The target was cell division protein ZapA from Rhodospirillales.

Target sequence: MAQVNVTINGRHYDVACDDGQEEHLMKLAAFVDDRVAVLKQSVGSLSESHLMMMASLMIADELDEALIQLEEVQEGAASPKPSDHEGTATGPNPLEEKAANALEACASRLESIATRLEGA

Starting binder: SEQARGVTFWLRRAAEDNPEARRILDRVLRRAAGTDDPDEIRRLLQIAIDGIERNADSHAMRRRVAIARFVLNQ

A model of the two together, with the target as the first chain:
């Protein structure tokens, strides 16, 4: 068990995490803080509660867009049928690998979309 | 107001790739800039929400209009 200190909107949080997850949690906190910064720049002064509500909605909007694009990538992959390796004991099956690749593409697209949505 | 600025943020995002929606939003914002009456500003923003919704041609646009409507009612 480890702890990491993250900063969101100028406030510090000590967050418990599994060992080895510190850098990942810091990246997630920075992702949230970037959206908070965009909102402060674009909308001006907001109460803390409205700021967090807007940041949450902004992240949810980006997530929904990414999920739609993930579905499009999976359909566009033109795989004629799902993997039938589910009963195989030899290791990862092709369907799981396709899903992992689609999720990685989704994450990359989410970062690109977030960059394009930055103000001015 | 805080609410009006939040609604405007979402309407700009909803309309960014739709020229007719952008024209509707710009017209409403120009009229809103000409008044300090909060009830008139709210009415104008509702008009923009409804007009942009009628011109919505994507899921993302409809989602963002719905968010703007939610924010207006907070």
């Amino acid at each position: 068990m480890a702890q990491v200190n993250v900063t969101i909107n100028g406030r510090h949080y000590d967050v418990a995490c599994d060992d080895g997850q510190e850098e990942h949690l810091m990246k997630l906190a920075a992702f949230v803080d970037d959206r908070v910064a965009v909102l402060k720049q674009s909308v001006g002064s907001l109460s803390e509660s409205h700021l967090m509500m807007m940041a949450s909605l902004m992240i949810a909007d980006e997530l929904d867009e990414a999920l739609i694009q993930l579905e499009e990538v999976q359909e566009g992959a033109a795989s004629p049928k799902p993997s039938d390796h589910e009963g195989t004991a030899t290791g990862p099956n092709p369907l799981e690998e396709k899903a992992a690749n689609a999720l990685e593409a989704c994450a990359s697209r989410l970062e690109s979309i977030a960059t394009r949505l930055e103000g001015a | 107001s805080e609410q009006a600025r939040g609604v405007t943020f979402w309407l700009r995002r909803a309309a960014e790739d739709n020229p007719e929606a952008r024209r509707i939003l710009d017209r409403v914002l120009r009229r809103a800039a000409g008044t300090d009456d909060p009830d008139e500003i709210r009415r104008l923003l509702q008009i923009a929400i409804d007009g942009i919704e009628r011109n919505a041609d994507s899921h993302a646009m409809r989602r963002r209009v719905a968010i703007a409507r939610f924010v207006l009612n907070q």

All structures and outcomes here were predicted by a model, and none was measured.

The first mutant was E20R/I67M. The binder's E20, on helix 2, had no steady contact with the target, while I67, on helix 4, rested against the target's L57. With E20R/I67M, predicted binding improved, and this became the working design. R20 stayed off the interface, but M67 reached the target's A60 and D61 as well as L57, and the binder's V71 now met the target's M53. The longer, more flexible methionine may have fitted this surface better, though neither edit was tested alone.

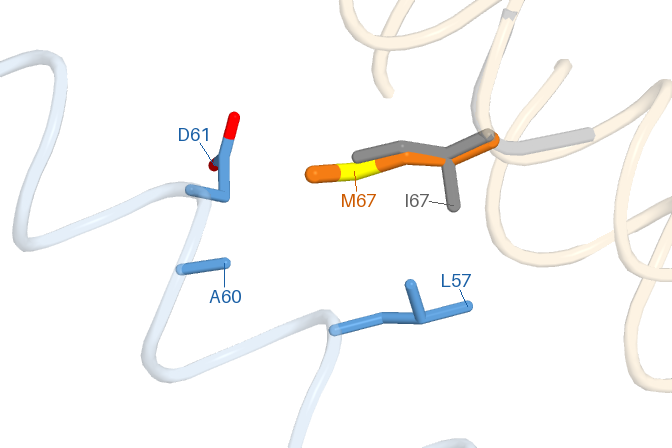
I67M beside the target's L57, A60 and D61, with the old side chain in gray, the new one in orange and target residues in blue. These views use one predicted model apiece and draw its polar contacts as dashes; the discussion ignores those that don't recur across predictions.

A60V/R63L changed helix 4, where the binder's A60 grazed the target's E65 and R63 formed salt bridges with the target's D61, D64 and E65. Predicted affinity was badly compromised, and the edits were dropped. The model could not place this mutant with confidence. Leucine cannot pair with acidic side chains, so lost charge pairing was a plausible cause.

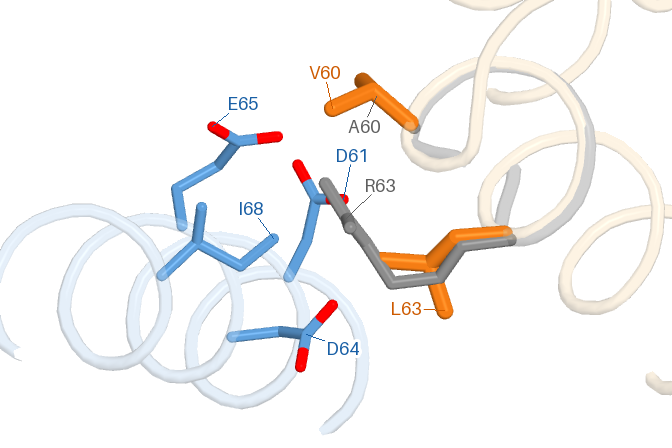
R63L and A60V overlaid on the earlier pose, near the target's D61, D64, E65 and I68.

E2D/F9R moved to helix 1. E2 hydrogen-bonded to the target's S47 and lay against its H50, while F9 sat among the target's L39, S42, V43, M54 and M58. In this binder, the pair sharply reduced predicted binding. No reliable pose emerged. Burying a charged arginine in that mostly greasy patch was probably costly, and the shorter aspartate may also have fallen short of the target's S47.

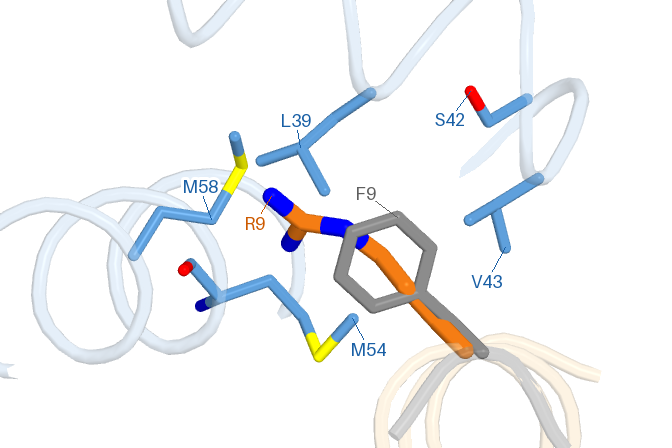
F9R overlaid on the earlier pose, among the target's L39, S42, V43, M54 and M58.

Next came G6D/F70H. The binder's G6 lightly touched the target's V43 and M54, and F70 leaned on the target's M53. The mutant was predicted to be far looser than the working design, and its placement was uncertain. Both edits put polar groups beside hydrophobic residues, which likely offered little in return for stripping away their water.

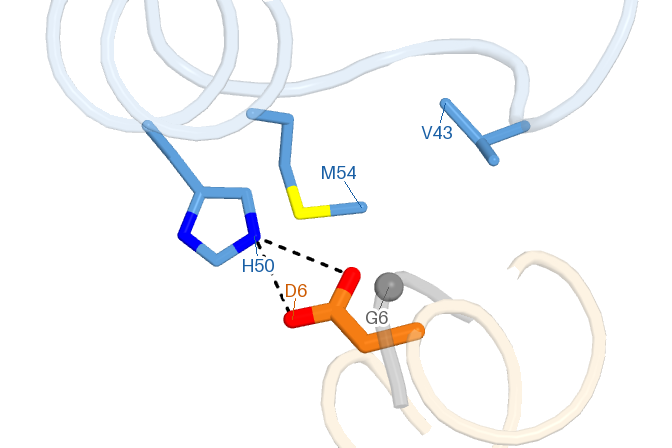
G6D with the target's V43, H50 and M54.

V71M/Q74R altered the binder's C-terminal end, where V71 pressed against the target's M53 and the loop residue Q74 just brushed it. With these edits, modelled binding weakened greatly. There was no trustworthy pose to show why, though the longer side chains may have crowded that part of the target.

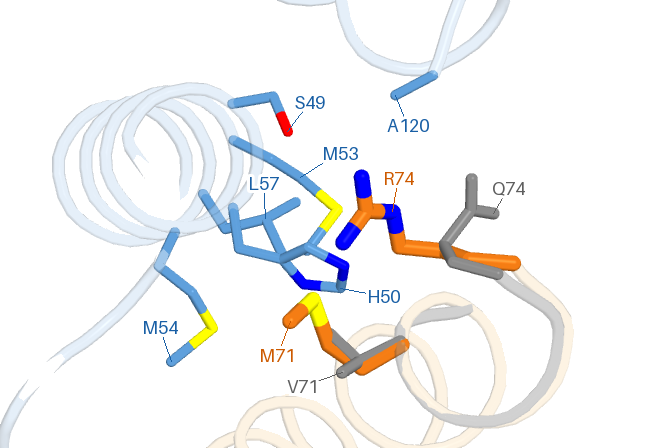
V71M and Q74R overlaid on the earlier pose, near the target's H50, M53, M54 and L57.

In A60M/R64K, the binder gave up A60, at the edge of the target's E65, and R64, which lay against the target's D61 and formed a salt bridge with it. Expected affinity fell steeply, and the model found no convincing arrangement. Lysine keeps the charge but lacks arginine's broad hydrogen-bonding head, which may have mattered, as might methionine's bulk.

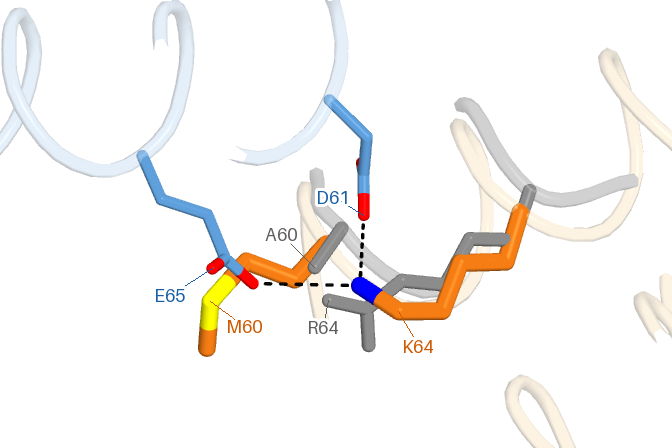
R64K and A60M with the target's D61 and E65.

R63K/Q74E replaced the arginine that bridged to the target's D61, D64 and E65, along with the glutamine skimming the target's M53. In this binder, the edits greatly reduced computed binding. Yet K63 kept those salt bridges, and E74 grazed the target's H50 and M53. The binder's R64 gained a bridge to the target's E65 but lost its close fit against D61, and M67 left the target's A60. These modest shifts did not readily explain so large a drop.

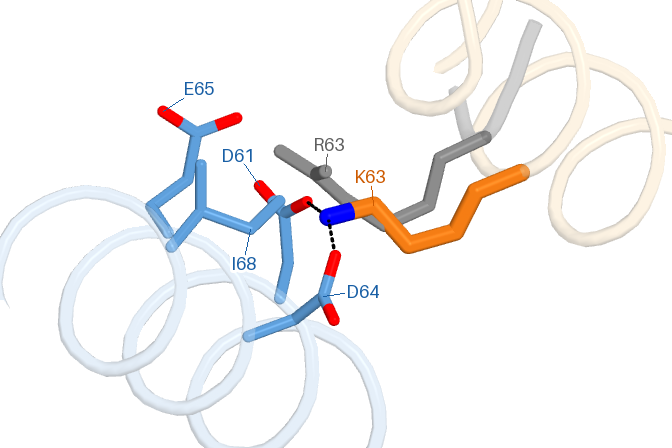
R63K with the target's D61, D64, E65 and I68.

R64F/Q74L put hydrophobic residues in place of R64, a salt-bridge partner of the target's D61, and Q74, in light contact with the target's M53. This mutant came out of the model much looser than the working design, with no dependable pose. An aromatic ring was probably a poor partner for aspartate, although the pair did not separate the two effects.

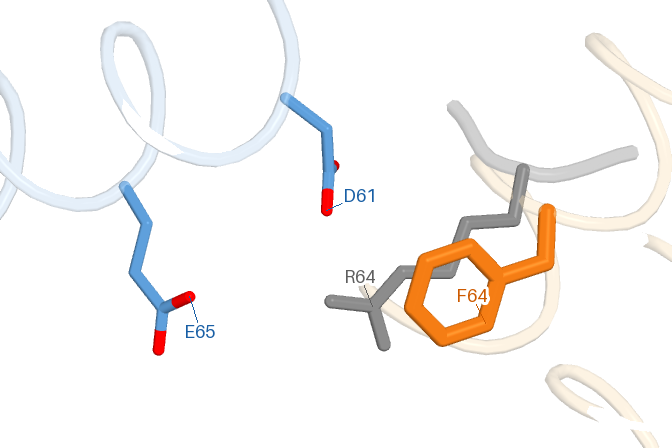
R64F with the target's D61 and E65.

W10L/H59P involved both interface helices. W10 spread across the target's M54, L57, M58 and D61, while H59 hydrogen-bonded to the target's D64 and touched its I68. With W10L/H59P, predicted binding weakened drastically, and the complex could not be modelled confidently. Leucine covers less surface than tryptophan, and proline cannot donate a hydrogen bond and restricts the backbone, so either could have contributed.

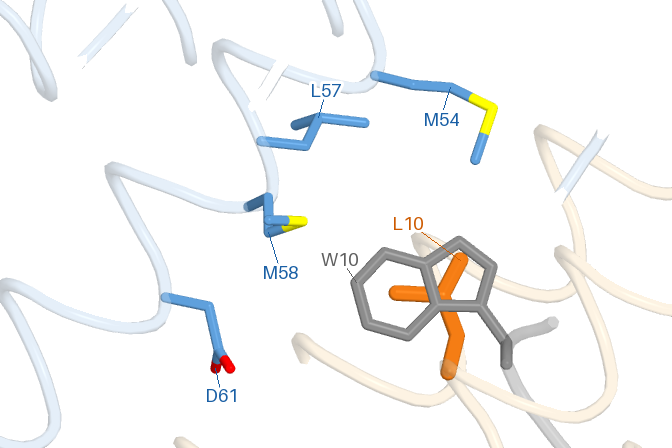
W10L with the target's M54, L57, M58 and D61.

E2Y/A60R enlarged the binder's E2, which hydrogen-bonded to the target's S47 and met its H50, and the binder's A60, which only just reached the target's E65. Predicted affinity was heavily compromised. Both new residues did find partners: Y2 lay against the target's L46 and H50, and R60 formed a salt bridge with the target's E65. The hydrogen bonds to S47 were gone, however, and were perhaps worth more than the gains.

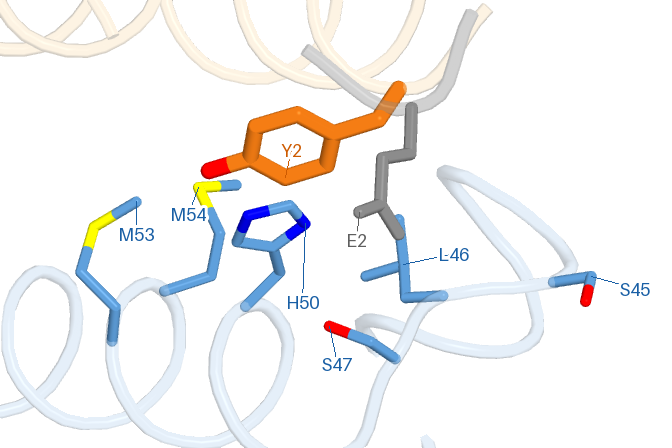
E2Y with the target's S45, L46, S47 and H50.

F9D/R63H took the phenylalanine out of the patch around the target's L39, V43, M54 and M58, and the arginine away from the target's D61, D64 and E65. In this binder, that cut modelled binding severely and left the pose unresolved. Both edits looked chemically mismatched, with a charge facing hydrophobic residues and a short, mostly neutral histidine facing acids.

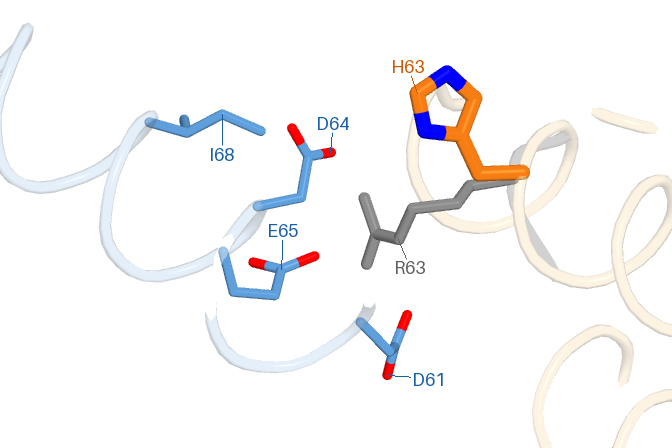
R63H overlaid on the earlier pose, near the target's D61, D64, E65 and I68.

Q3K/G6M changed helix 1, where Q3 had no lasting contact and G6 only skimmed the target's V43 and M54. The mutant was predicted to be far tighter than the working design and took its place. K3 found no steady partner, but M6 nestled against the target's L46, H50, M53 and M54. The binder's E2 lost a hydrogen bond to the target's S47 and its packing against H50, while keeping its bond to the S47 backbone, and M67 slipped off the target's A60.

Methionine probably filled a largely hydrophobic space that glycine had left empty and that aspartate had been ill suited to. A contribution from Q3K could not be excluded.

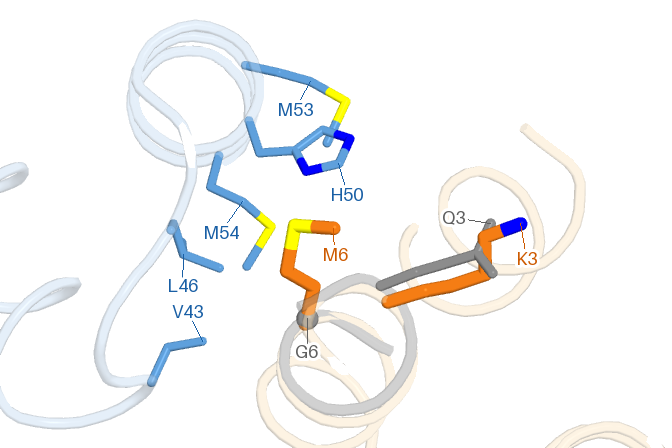
G6M and Q3K with the target's V43, L46, H50, M53 and M54.

E2L/R64H was built on this new working design. Here E2 touched the target's L46 and hydrogen-bonded to its S47 backbone and H50, while R64 still paired with the target's D61. With E2L/R64H, computed binding weakened sharply. The model settled on no clear pose, plausibly because a leucine side chain cannot make those hydrogen bonds and histidine is a weak substitute in a salt bridge.

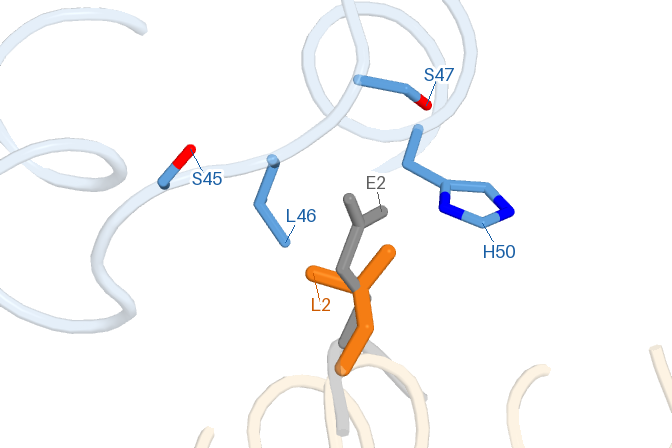
E2L overlaid on the earlier pose, near the target's S45, L46, S47 and H50.

R5Y/R13A removed two arginines from helix 1. R5 hydrogen-bonded to the backbone of the target's V43 and S45 and rested on V43, while R13 brushed the target's V38. Predicted affinity was compromised, and the edits were not kept. Y5 merely grazed the target's V43 and A13 made no steady contact, although the binder's E2 regained its fit against the target's H50. Losing the backbone hydrogen bonds seemed the likeliest cost.

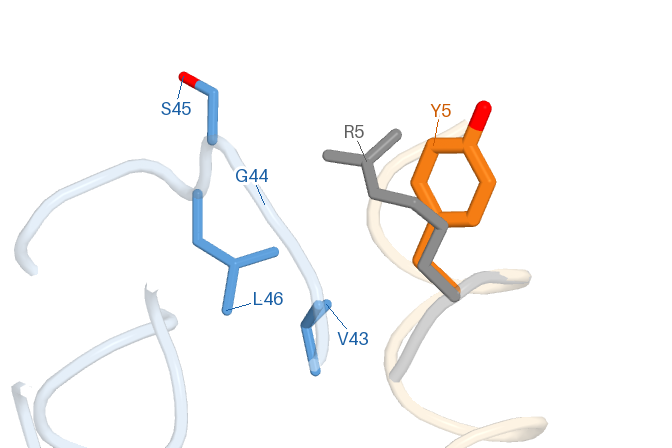
R5Y with the target's V43, G44, S45 and L46.

R27E/Q74L reversed a charge on helix 2, off the interface, and replaced the glutamine that now lay against the target's M53. In this binder, the pair did not appreciably alter predicted binding, so the working design stayed. E27 had no steady partner, L74 only brushed the target's M53, and the binder's M6 lost its contact with that residue. The apparent tolerance for leucine suggested that R64F had been the larger problem in R64F/Q74L, albeit in an earlier design.

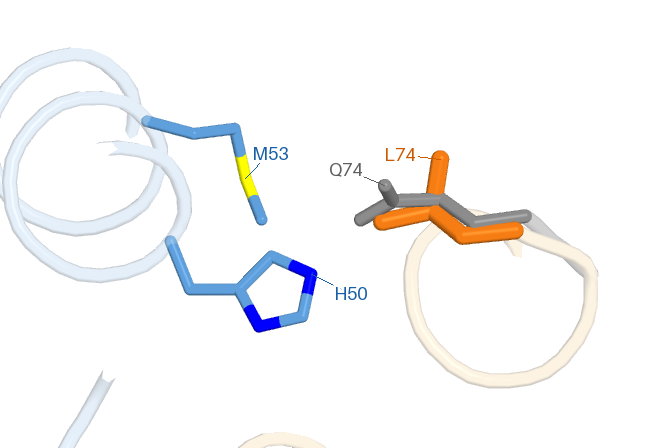
Q74L with the target's H50 and M53.

R27E/Q46R combined the same reversal with an edit on helix 3. Neither original residue was in steady contact with the target. The mutant was predicted to be about on par with the working design and was not carried forward. The new side chains did not engage the target either, which was presumably why so little changed.

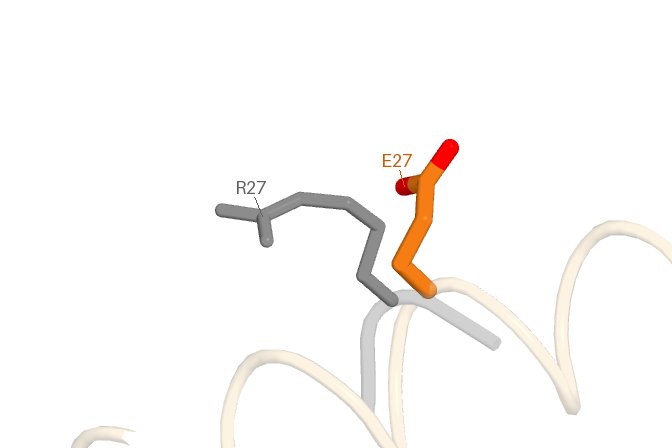
R27E, with no target residue near enough to draw.

E2V/F70M replaced the glutamate that engaged the target's L46, S47 and H50, and a phenylalanine in light contact with the target's M53 and L57. With these edits, expected binding weakened greatly. V2 only skimmed the target's S45, L46 and H50, while M70 settled against the target's L57. The binder's M6 and R63 also lost their packing against the target's M53 and D61, respectively. The missing hydrogen bonds at position 2 were again a plausible cause, though F70M may have shared the blame.

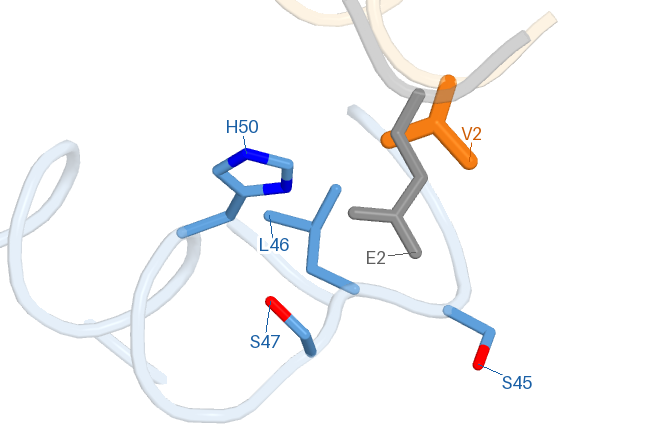
E2V with the target's S45, L46, S47 and H50.

W10L/G34A revisited the tryptophan covering the target's M54, L57, M58 and D61, alongside a helix 2 glycine with no steady contact. Modelled affinity was lower, and the mutant was set aside. L10 reached only the target's M54, and A34 stayed off the interface. The binder's R13 gained a salt bridge to the target's D61 and V71 met the target's M53, but these apparently did not make up for the lost ring. The drop was milder than with W10L/H59P, hinting that proline had added a cost, although the working design had changed in between.

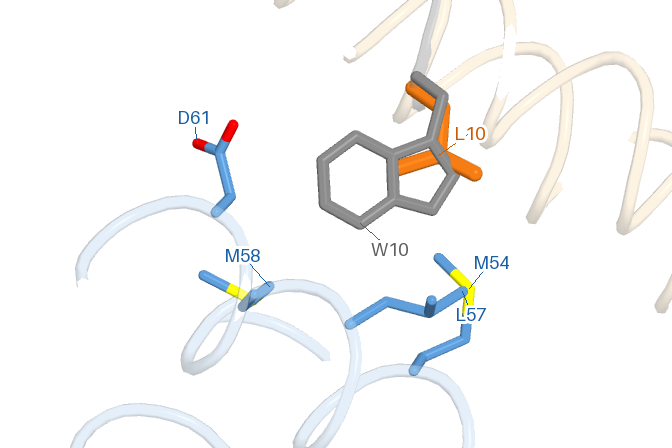
W10L beside the target's M54, L57, M58 and D61.

The best design overall carried Q3K/G6M/E20R/I67M. It was predicted to bind far better than the starting binder, with a confidently modelled interface.

Final binder: SEKARMVTFWLRRAAEDNPRARRILDRVLRRAAGTDDPDEIRRLLQIAIDGIERNADSHAMRRRVAMARFVLNQ

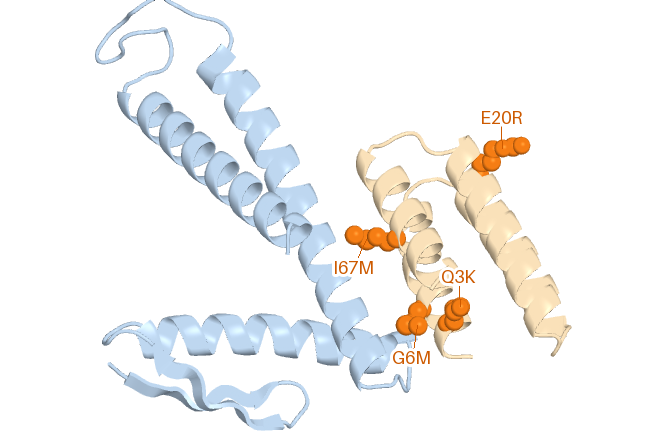
The whole final complex, with the target in pale blue, the binder in pale orange and side chains that differ from the start as orange spheres.

Against this ZapA, the predictions favored a binder with a hydrophobic center and polar anchors on either side. Binder positions 6, 9, 10 and 67 covered the greasy surface around the target's L39, V43, L46, M53, M54, L57 and M58. The preferred set was methionine at 6 and 67, phenylalanine at 9 and tryptophan at 10.

On one side, the predictions favored the binder's E2 and R5, which hydrogen-bonded to the target's backbone between V43 and S47. On the other, they favored arginines at binder positions 63 and 64, facing the acidic patch of the target's D61, D64 and E65, with the binder's H59 against the target's I68. Binder positions 27 and 46 tolerated changes in charge, and 74 appeared to accept leucine.

The changes to avoid were putting charges into the hydrophobic center, shrinking the tryptophan and replacing the polar anchors, where even mutants with aspartate for glutamate or lysine for arginine fared poorly. Because every mutant carried two edits, these preferences for single positions remained inferences.